# Designing a minibinder for a DUF3024 protein

The target is a DUF3024 domain-containing protein from Paenibacillaceae.

Target sequence: MDDFTKKRIKKIMDKYTENAVPEHVKNQIKISYKIRGKHVTLIEERQGYKSDQWVQMPVAQFRLDKKEWKIYWQDSKGKWHFIDDIEPKEDFETQLKIVDEGHNGLFWG

Starting binder: PELSEEDYPDSPIAQAFIRMLKKRLEKLKKLGSMSEKDLAIEIIVAGIQRDRFLKNAKGEDKEKIREVFQIYVEILKENIQ

The predicted pose of the binder on its target:
């Protein structure tokens, strides 16, 4: 992913994750992201069960293929699957909105 | 108490919320029994998603989403140590 695209994605994701949860709960849950190569991973972080350590739970992964963003979901075994009823698109914010809205209960579960 | 999409046959958004909550519940059951701290955290986390569904819901669907969430909380309480 070129530097211009990466800077744009960082700007979008910094804004999204900063506003994803109310301020008063950010010490218990936060929404974060990671960029690695052409992959942008949206992550829900929370305090772990029976632990004071933070646990990262991936929500969705956006993969840039040529000029289009594909959306992947993660199964219970940690494997990522392409979502074939969500059309790949060039506009990242459109794809982020689909994940934010949950896509018929697929995400955030 | 049970989460059932068939209880909301005319509410696609309530059905979607139930599907999401069932996925969360499956993950939680794999972790074993919950402490009171775990319950409090899950209520907050799932509550953020309830609020997103409420924002997108209209009319009677808002009350259905609140009802579904209340059922979810009761199910969670039954899984406390």
């Amino acid at each position: 992913m070129d530097d211009f695209t990466k800077k744009r994605i960082k700007k979008i994701m910094d804004k999204y994750t900063e506003n994803a949860v109310p301020e008063h709960v950010k010490n218990q849950i936060k929404i974060s992201y990671k960029i690695r190569g052409k992959h942008v991973t949206l992550i829900e972080e929370r305090q772990g069960y029976k632990s004071d350590q933070w646990v990262q739970m991936p929500v969705a992964q956006f993969r840039l293929d040529k000029k289009e963003w594909k959306i992947y979901w993660q199964d219970s075994k940690g494997k990522w699957h392409f979502i074939d009823d969500i059309e790949p698109k060039e506009d990242f914010e459109t794809q982020l909105k689909i994940v934010d809205e949950g896509h018929n209960g697929l995400f955030w579960g | 108490p049970e989460l059932s999409e068939e209880d909301y046959p005319d509410s696609p958004i309530a059905q979607a919320f139930i599907r999401m909550l069932k996925k969360r519940l499956e993950k939680l059951k794999k972790l074993g029994s919950m402490s009171e701290k775990d319950l409090a955290i899950e209520i907050i986390v799932a509550g953020i998603q309830r609020d997103r569904f409420l924002k997108n819901a209209k009319g009677e669907d808002k009350e259905k989403i609140r009802e579904v969430f209340q059922i979810y909380v009761e199910i969670l309480k039954e899984n406390i140590q």

All structures and effects on binding here are computed, not measured, and reflect how a structure prediction model judges the interface.

## Candidate 1

What does Arg24Ile/Leu31Val/Asp38Ala/Gln49Val do to the starting binder? Arg24 forms a salt bridge with target Glu44 and hydrogen-bonds to the backbone of target Trp108. Leu31 and Asp38 rest against target Tyr49, and Gln49 against Trp108.

Predicted affinity is much lower, and the binder cannot be placed reliably. Losing the salt bridge may contribute, but the four effects cannot be separated.

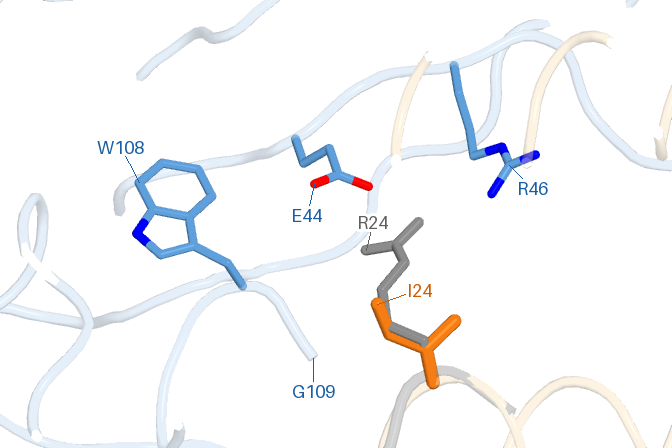
Arg24Ile overlaid on the earlier pose near target Glu44 and Trp108, with the old side chain gray, the new one orange and target residues blue. Throughout, dashed lines are the polar contacts of just the one model drawn; only those that persist from model to model count as bonds in the text.

## Candidate 2

In the binder's first helix, Arg19 hydrogen-bonds to the backbone of target Asn104. How does Arg19Glu fare?

It lowers predicted affinity. Glu19 makes no lasting contact, probably because glutamate cannot donate a hydrogen bond to a backbone carbonyl.

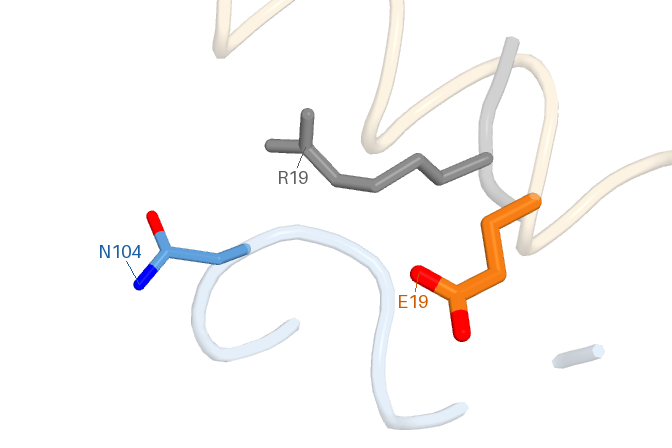
Arg19Glu beside target Asn104.

## Candidate 3

What follows from Arg19Leu/Arg24Glu/Lys37Met/Gln49Asn? The original residues contact target Asn104, Glu44, Asp52 and Trp108, respectively, the middle two through salt bridges.

Predicted affinity drops sharply, leaving no dependable binding geometry. Repulsion between the new Glu24 and target Glu44 is one possible cause.

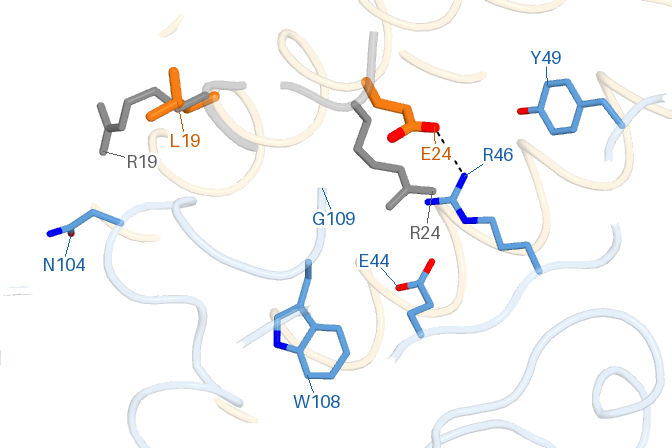
Arg24Glu and Arg19Leu with target Glu44, Arg46, Asn104 and Trp108.

## Candidate 4

Arg52, in the binder's second helix, pairs with target Asp100, hydrogen-bonds to target Tyr16 and lies against target Trp108. What happens with Arg52Trp?

The result is far lower predicted affinity and an uncertain placement. A bulky, neutral ring cannot form the salt bridge, suggesting that this site favors a flexible, positive side chain.

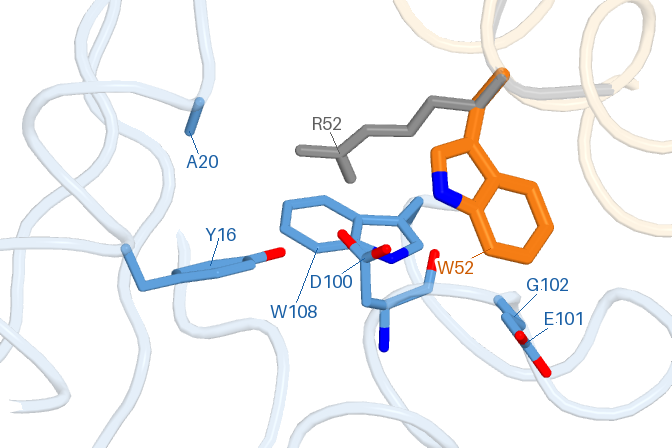
Arg52Trp overlaid on the earlier pose near target Tyr16, Asp100 and Trp108.

## Candidate 5

How does the binder respond to Ala16Val/Lys37Ala/Ile41Tyr/Val45Ile? In that order, the old residues meet target Asn104, Asp52, Arg46 and Ile29.

Its predicted affinity is much lower, and no trustworthy complex emerges. Three side chains grow while a salt bridge partner disappears, so crowding or lost attraction could be responsible.

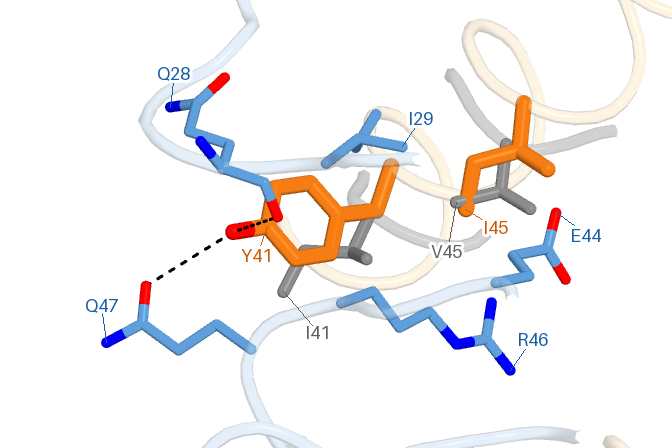
Ile41Tyr and Val45Ile with target Ile29, Glu44 and Arg46.

## Candidate 6

Binder Arg52 contacts target Tyr16, Asp100 and Trp108, while Asn56, a turn away, grazes target Glu101. What does Arg52Lys/Asn56Gln bring?

Predicted affinity is much higher, making this the best design so far. Lys52 keeps the Asp100 salt bridge and bonds to that residue's backbone, and Gln56 hydrogen-bonds to the Glu101 backbone. The pair seems to fit this acidic stretch better, even though binder Lys37 loses its bridge to target Asp52.

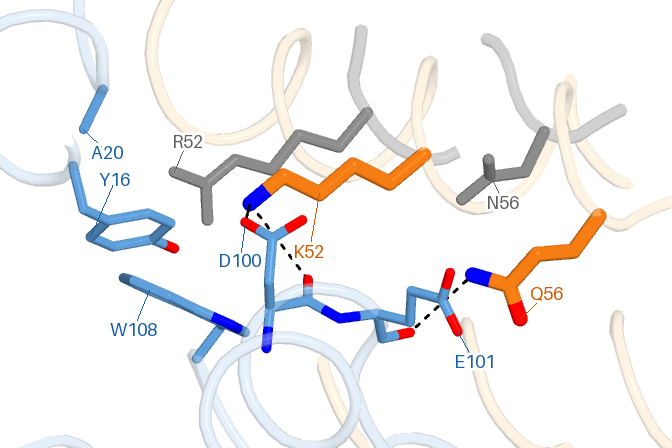
Arg52Lys and Asn56Gln with target Tyr16, Asp100, Glu101 and Trp108.

## Candidate 7

What if candidate 6 receives Lys27Glu/Asp38Asn/Ile48Ala/Gln56Ser? Lys27 and Gln56 bond to the target backbone at Gly109 and Glu101, while Asp38 and Ile48 touch target Tyr49 and Val21.

Predicted affinity falls steeply, and the binder's position becomes uncertain. Reversing a charge and shortening two side chains may remove several supports at once.

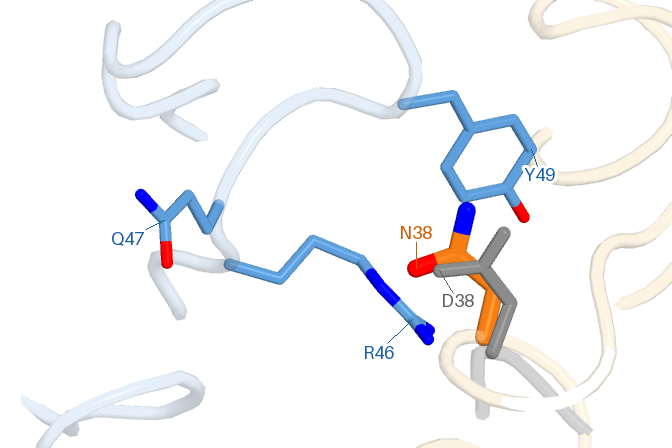
Asp38Asn overlaid on the earlier pose near target Arg46, Gln47 and Tyr49.

## Candidate 8

Binder Arg24 engages target Glu44, Trp108 and Gly109, but also sits near the like charge of target Arg46. What does Arg24Ala do alone?

It gives far lower predicted affinity, with no reliable pose. The arginine's salt bridge and backbone hydrogen bond apparently outweigh any repulsion.

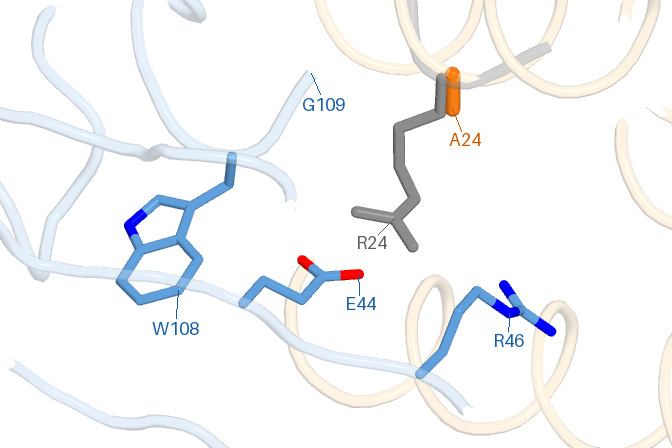
Arg24Ala overlaid on the earlier pose near target Glu44, Arg46 and Trp108.

## Candidate 9

What comes of Met20Ala/Lys27Arg? Met20 nestles against target Gly105 and Trp108, and Lys27 bonds to the backbone of target Gly109.

Predicted affinity ends up much lower. Ala20 touches only Gly105, while Arg27 keeps Gly109 and adds target Met57 and Pro58. Losing methionine's nonpolar contact with the tryptophan is the likelier cause, though neither substitution is tested alone.

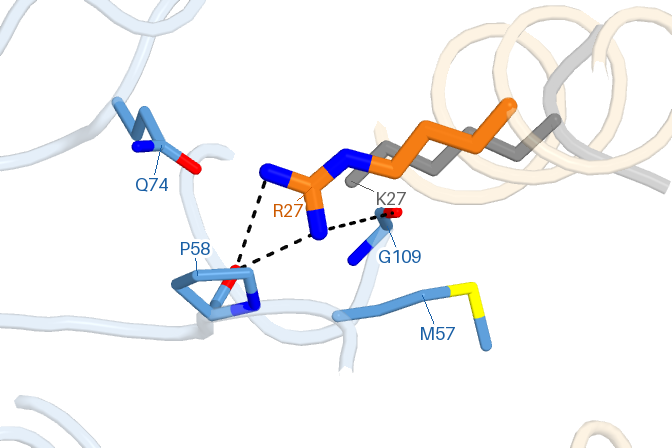
Lys27Arg with target Met57, Pro58 and Gly109.

## Candidate 10

Binder Phe53 only brushes target Gly105. Does adding a hydroxyl through Phe53Tyr matter?

Yes, predicted affinity is higher, and Tyr53 is carried forward. It only skims target Glu101, Gly102 and Gly105, so its own contacts explain little. The benefit may be indirect, as binder Met20 now reaches target Gly109 and binder Lys23 bonds to the Gly105 backbone.

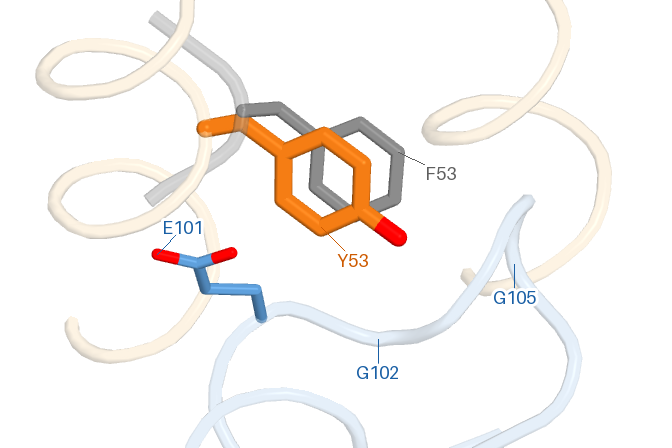
Phe53Tyr with target Glu101, Gly102 and Gly105.

## Candidate 11

How does Leu31Ala/Gln56Arg compare with the best design so far? Leu31 leans on target Tyr49, and Gln56 bonds to the backbone of target Glu101.

Predicted affinity is about the same, so neither substitution is kept. Ala31 retains only slight contact, while Arg56 preserves the backbone bond. Either long hydrogen-bond donor seems to serve at position 56.

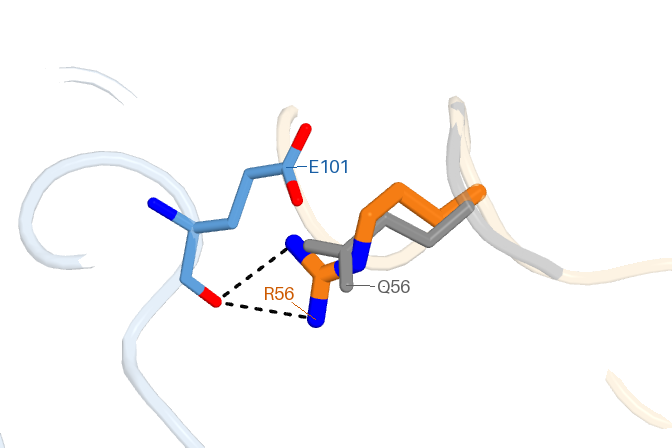
Gln56Arg beside target Glu101.

## Candidate 12

What is the effect of Ala16Ser/Lys23Arg/Ser33Leu/Val45Ile? Ala16 touches target Asn104, Lys23 meets target Gly105 and Gly109, and Val45 touches target Ile29. Ser33, in a binder loop, has no steady partner.

Higher predicted affinity makes this the best design so far. Ser16 and Arg23 add hydrogen bonds to the target backbone at Asn104 and Leu106. Leu33 settles against target Arg46 and Val55, and Ile45 extends to target Glu44 and Arg46. Both the added bonds and the fuller packing could contribute.

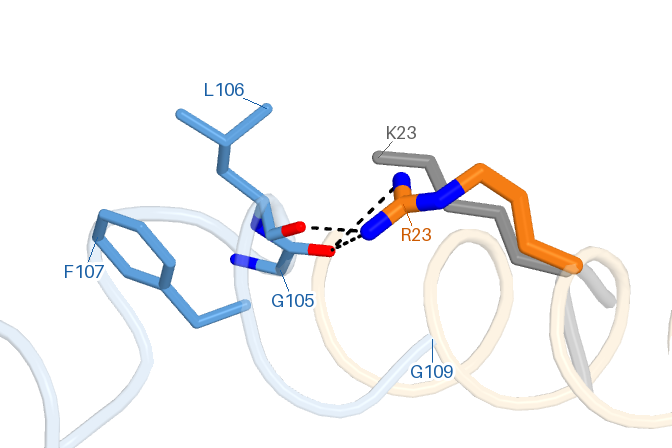
Lys23Arg with target Gly105, Leu106 and Gly109.

## Candidate 13

Binder Ile44 lies against target Val25 and Ile29, and Gln49 against target Trp108. Where does Ile44Leu/Gln49Asp lead?

It leads to much lower predicted affinity. Both new residues make only glancing contact. Leucine's different branching may fit the nonpolar patch poorly, and aspartate is shorter than glutamine and puts a charge beside an aromatic ring.

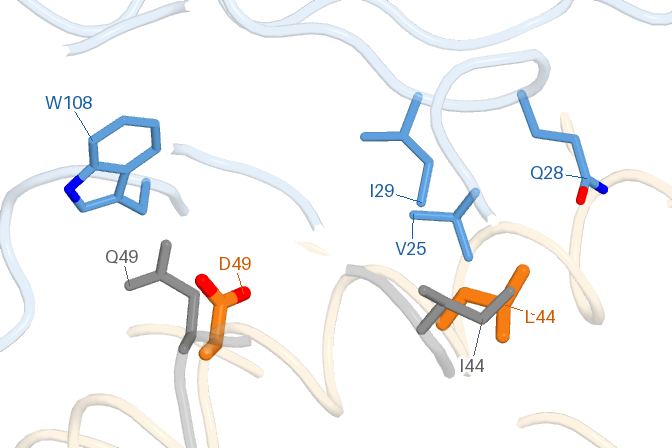
Ile44Leu and Gln49Asp with target Val25, Ile29 and Trp108.

## Candidate 14

What about Ser16Ala/Arg23Lys/Lys27Arg/Ile45Ala? The first three residues bond to the target backbone between Asn104 and Gly109, and Ile45 touches target Ile29, Glu44 and Arg46.

Predicted affinity holds roughly level, and candidate 12 stays. Ala16 loses its hydrogen bond, Lys23 keeps both of its own, Arg27 adds one to target Pro58, and Ala45 touches only Ile29. This hints that the retained Leu33 matters in candidate 12, although Arg27 could be offsetting losses.

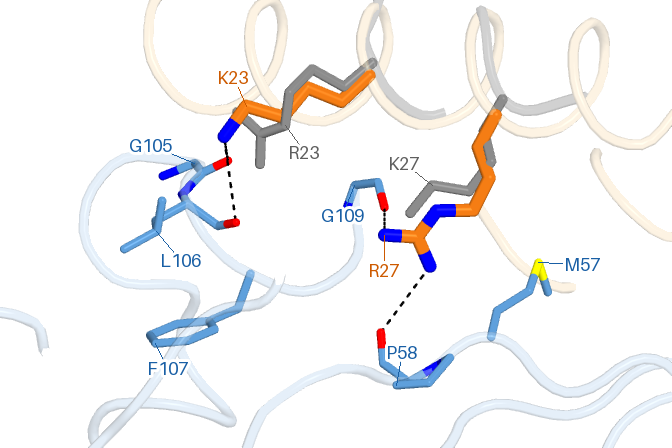
Arg23Lys and Lys27Arg with target Met57, Pro58, Leu106 and Gly109.

## Candidate 15

Binder Leu31 now only grazes target Val55 and Met57. What does Leu31Ala do by itself?

It leaves predicted affinity essentially unchanged and is not adopted. Ala31 has no steady contact, suggesting that this position contributes little.

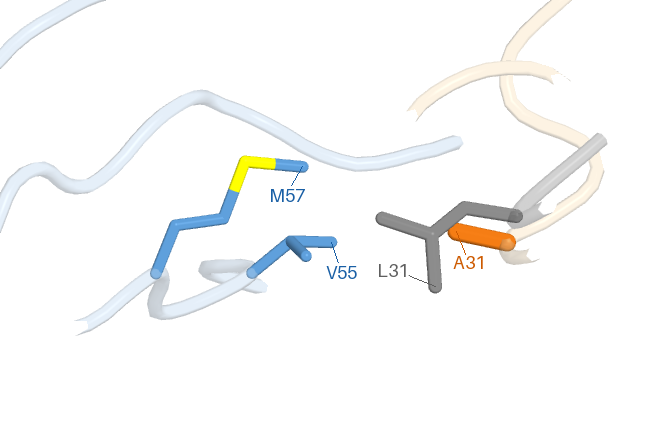
Leu31Ala near target Val55 and Met57.

## Candidate 16

Does Ser16Ala/Lys27Arg shift the balance? Ser16 bonds to target Asn104, while Lys27 touches target Met57 and bonds to target Gly109.

Predicted affinity hardly moves, and the pair is set aside. Ala16 still touches Asn104 without the hydrogen bond, and Arg27 reproduces lysine's contacts. This tolerance of arginine further implicates Met20Ala in candidate 9.

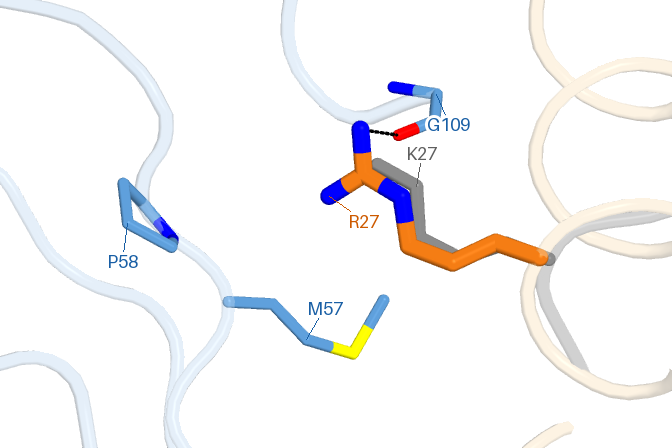
Lys27Arg with target Met57, Pro58 and Gly109.

## Candidate 17

Binder Ile48 sits against target Val21 and Pro22. How does Ile48Tyr turn out?

Predicted affinity is lower. Tyr48 finds no stable partner, probably because its long, polar-tipped ring fits this small nonpolar patch poorly.

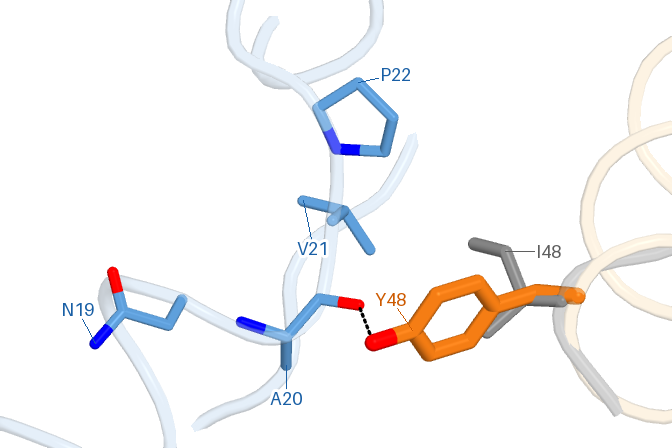
Ile48Tyr with target Val21 and Pro22.

## What the predictions favor

Candidate 12 is the best overall, with much higher predicted affinity than the start. It carries Ala16Ser/Lys23Arg/Ser33Leu/Val45Ile/Arg52Lys/Phe53Tyr/Asn56Gln.

Final binder: PELSEEDYPDSPIAQSFIRMLKRRLEKLKKLGLMSEKDLAIEIIIAGIQRDKYLKQAKGEDKEKIREVFQIYVEILKENIQ

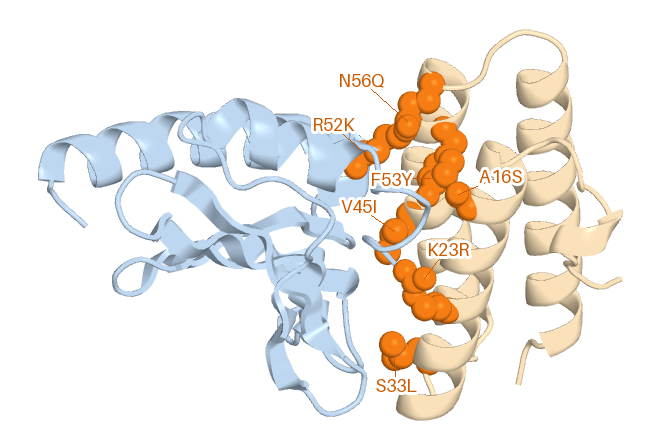
The final complex, with the target pale blue, the binder pale orange and side chains that differ from the start as orange spheres.

On the binder's first helix, the predictions favor positive hydrogen-bond donors facing the target backbone from Asn104 to Gly109: Arg19, lysine or arginine at 23 and 27, and especially Arg24, which also pairs with target Glu44. Met20 appears to supply important packing against target Trp108.

On the second helix, they favor isoleucine at 44 and 48 for the target's nonpolar patch, Gln49 beside Trp108, Lys52 at target Asp100, Tyr53, and a long donor at 56. Leu33 probably helps from the loop, while binder positions 16, 31 and 45 tolerate alanine.

The predictions disfavor an acid at binder position 19, removal of Arg24, and bulky aromatic rings at 48 or 52. Shortening Met20 or Gln49 also looks risky, though that evidence comes only from combined substitutions.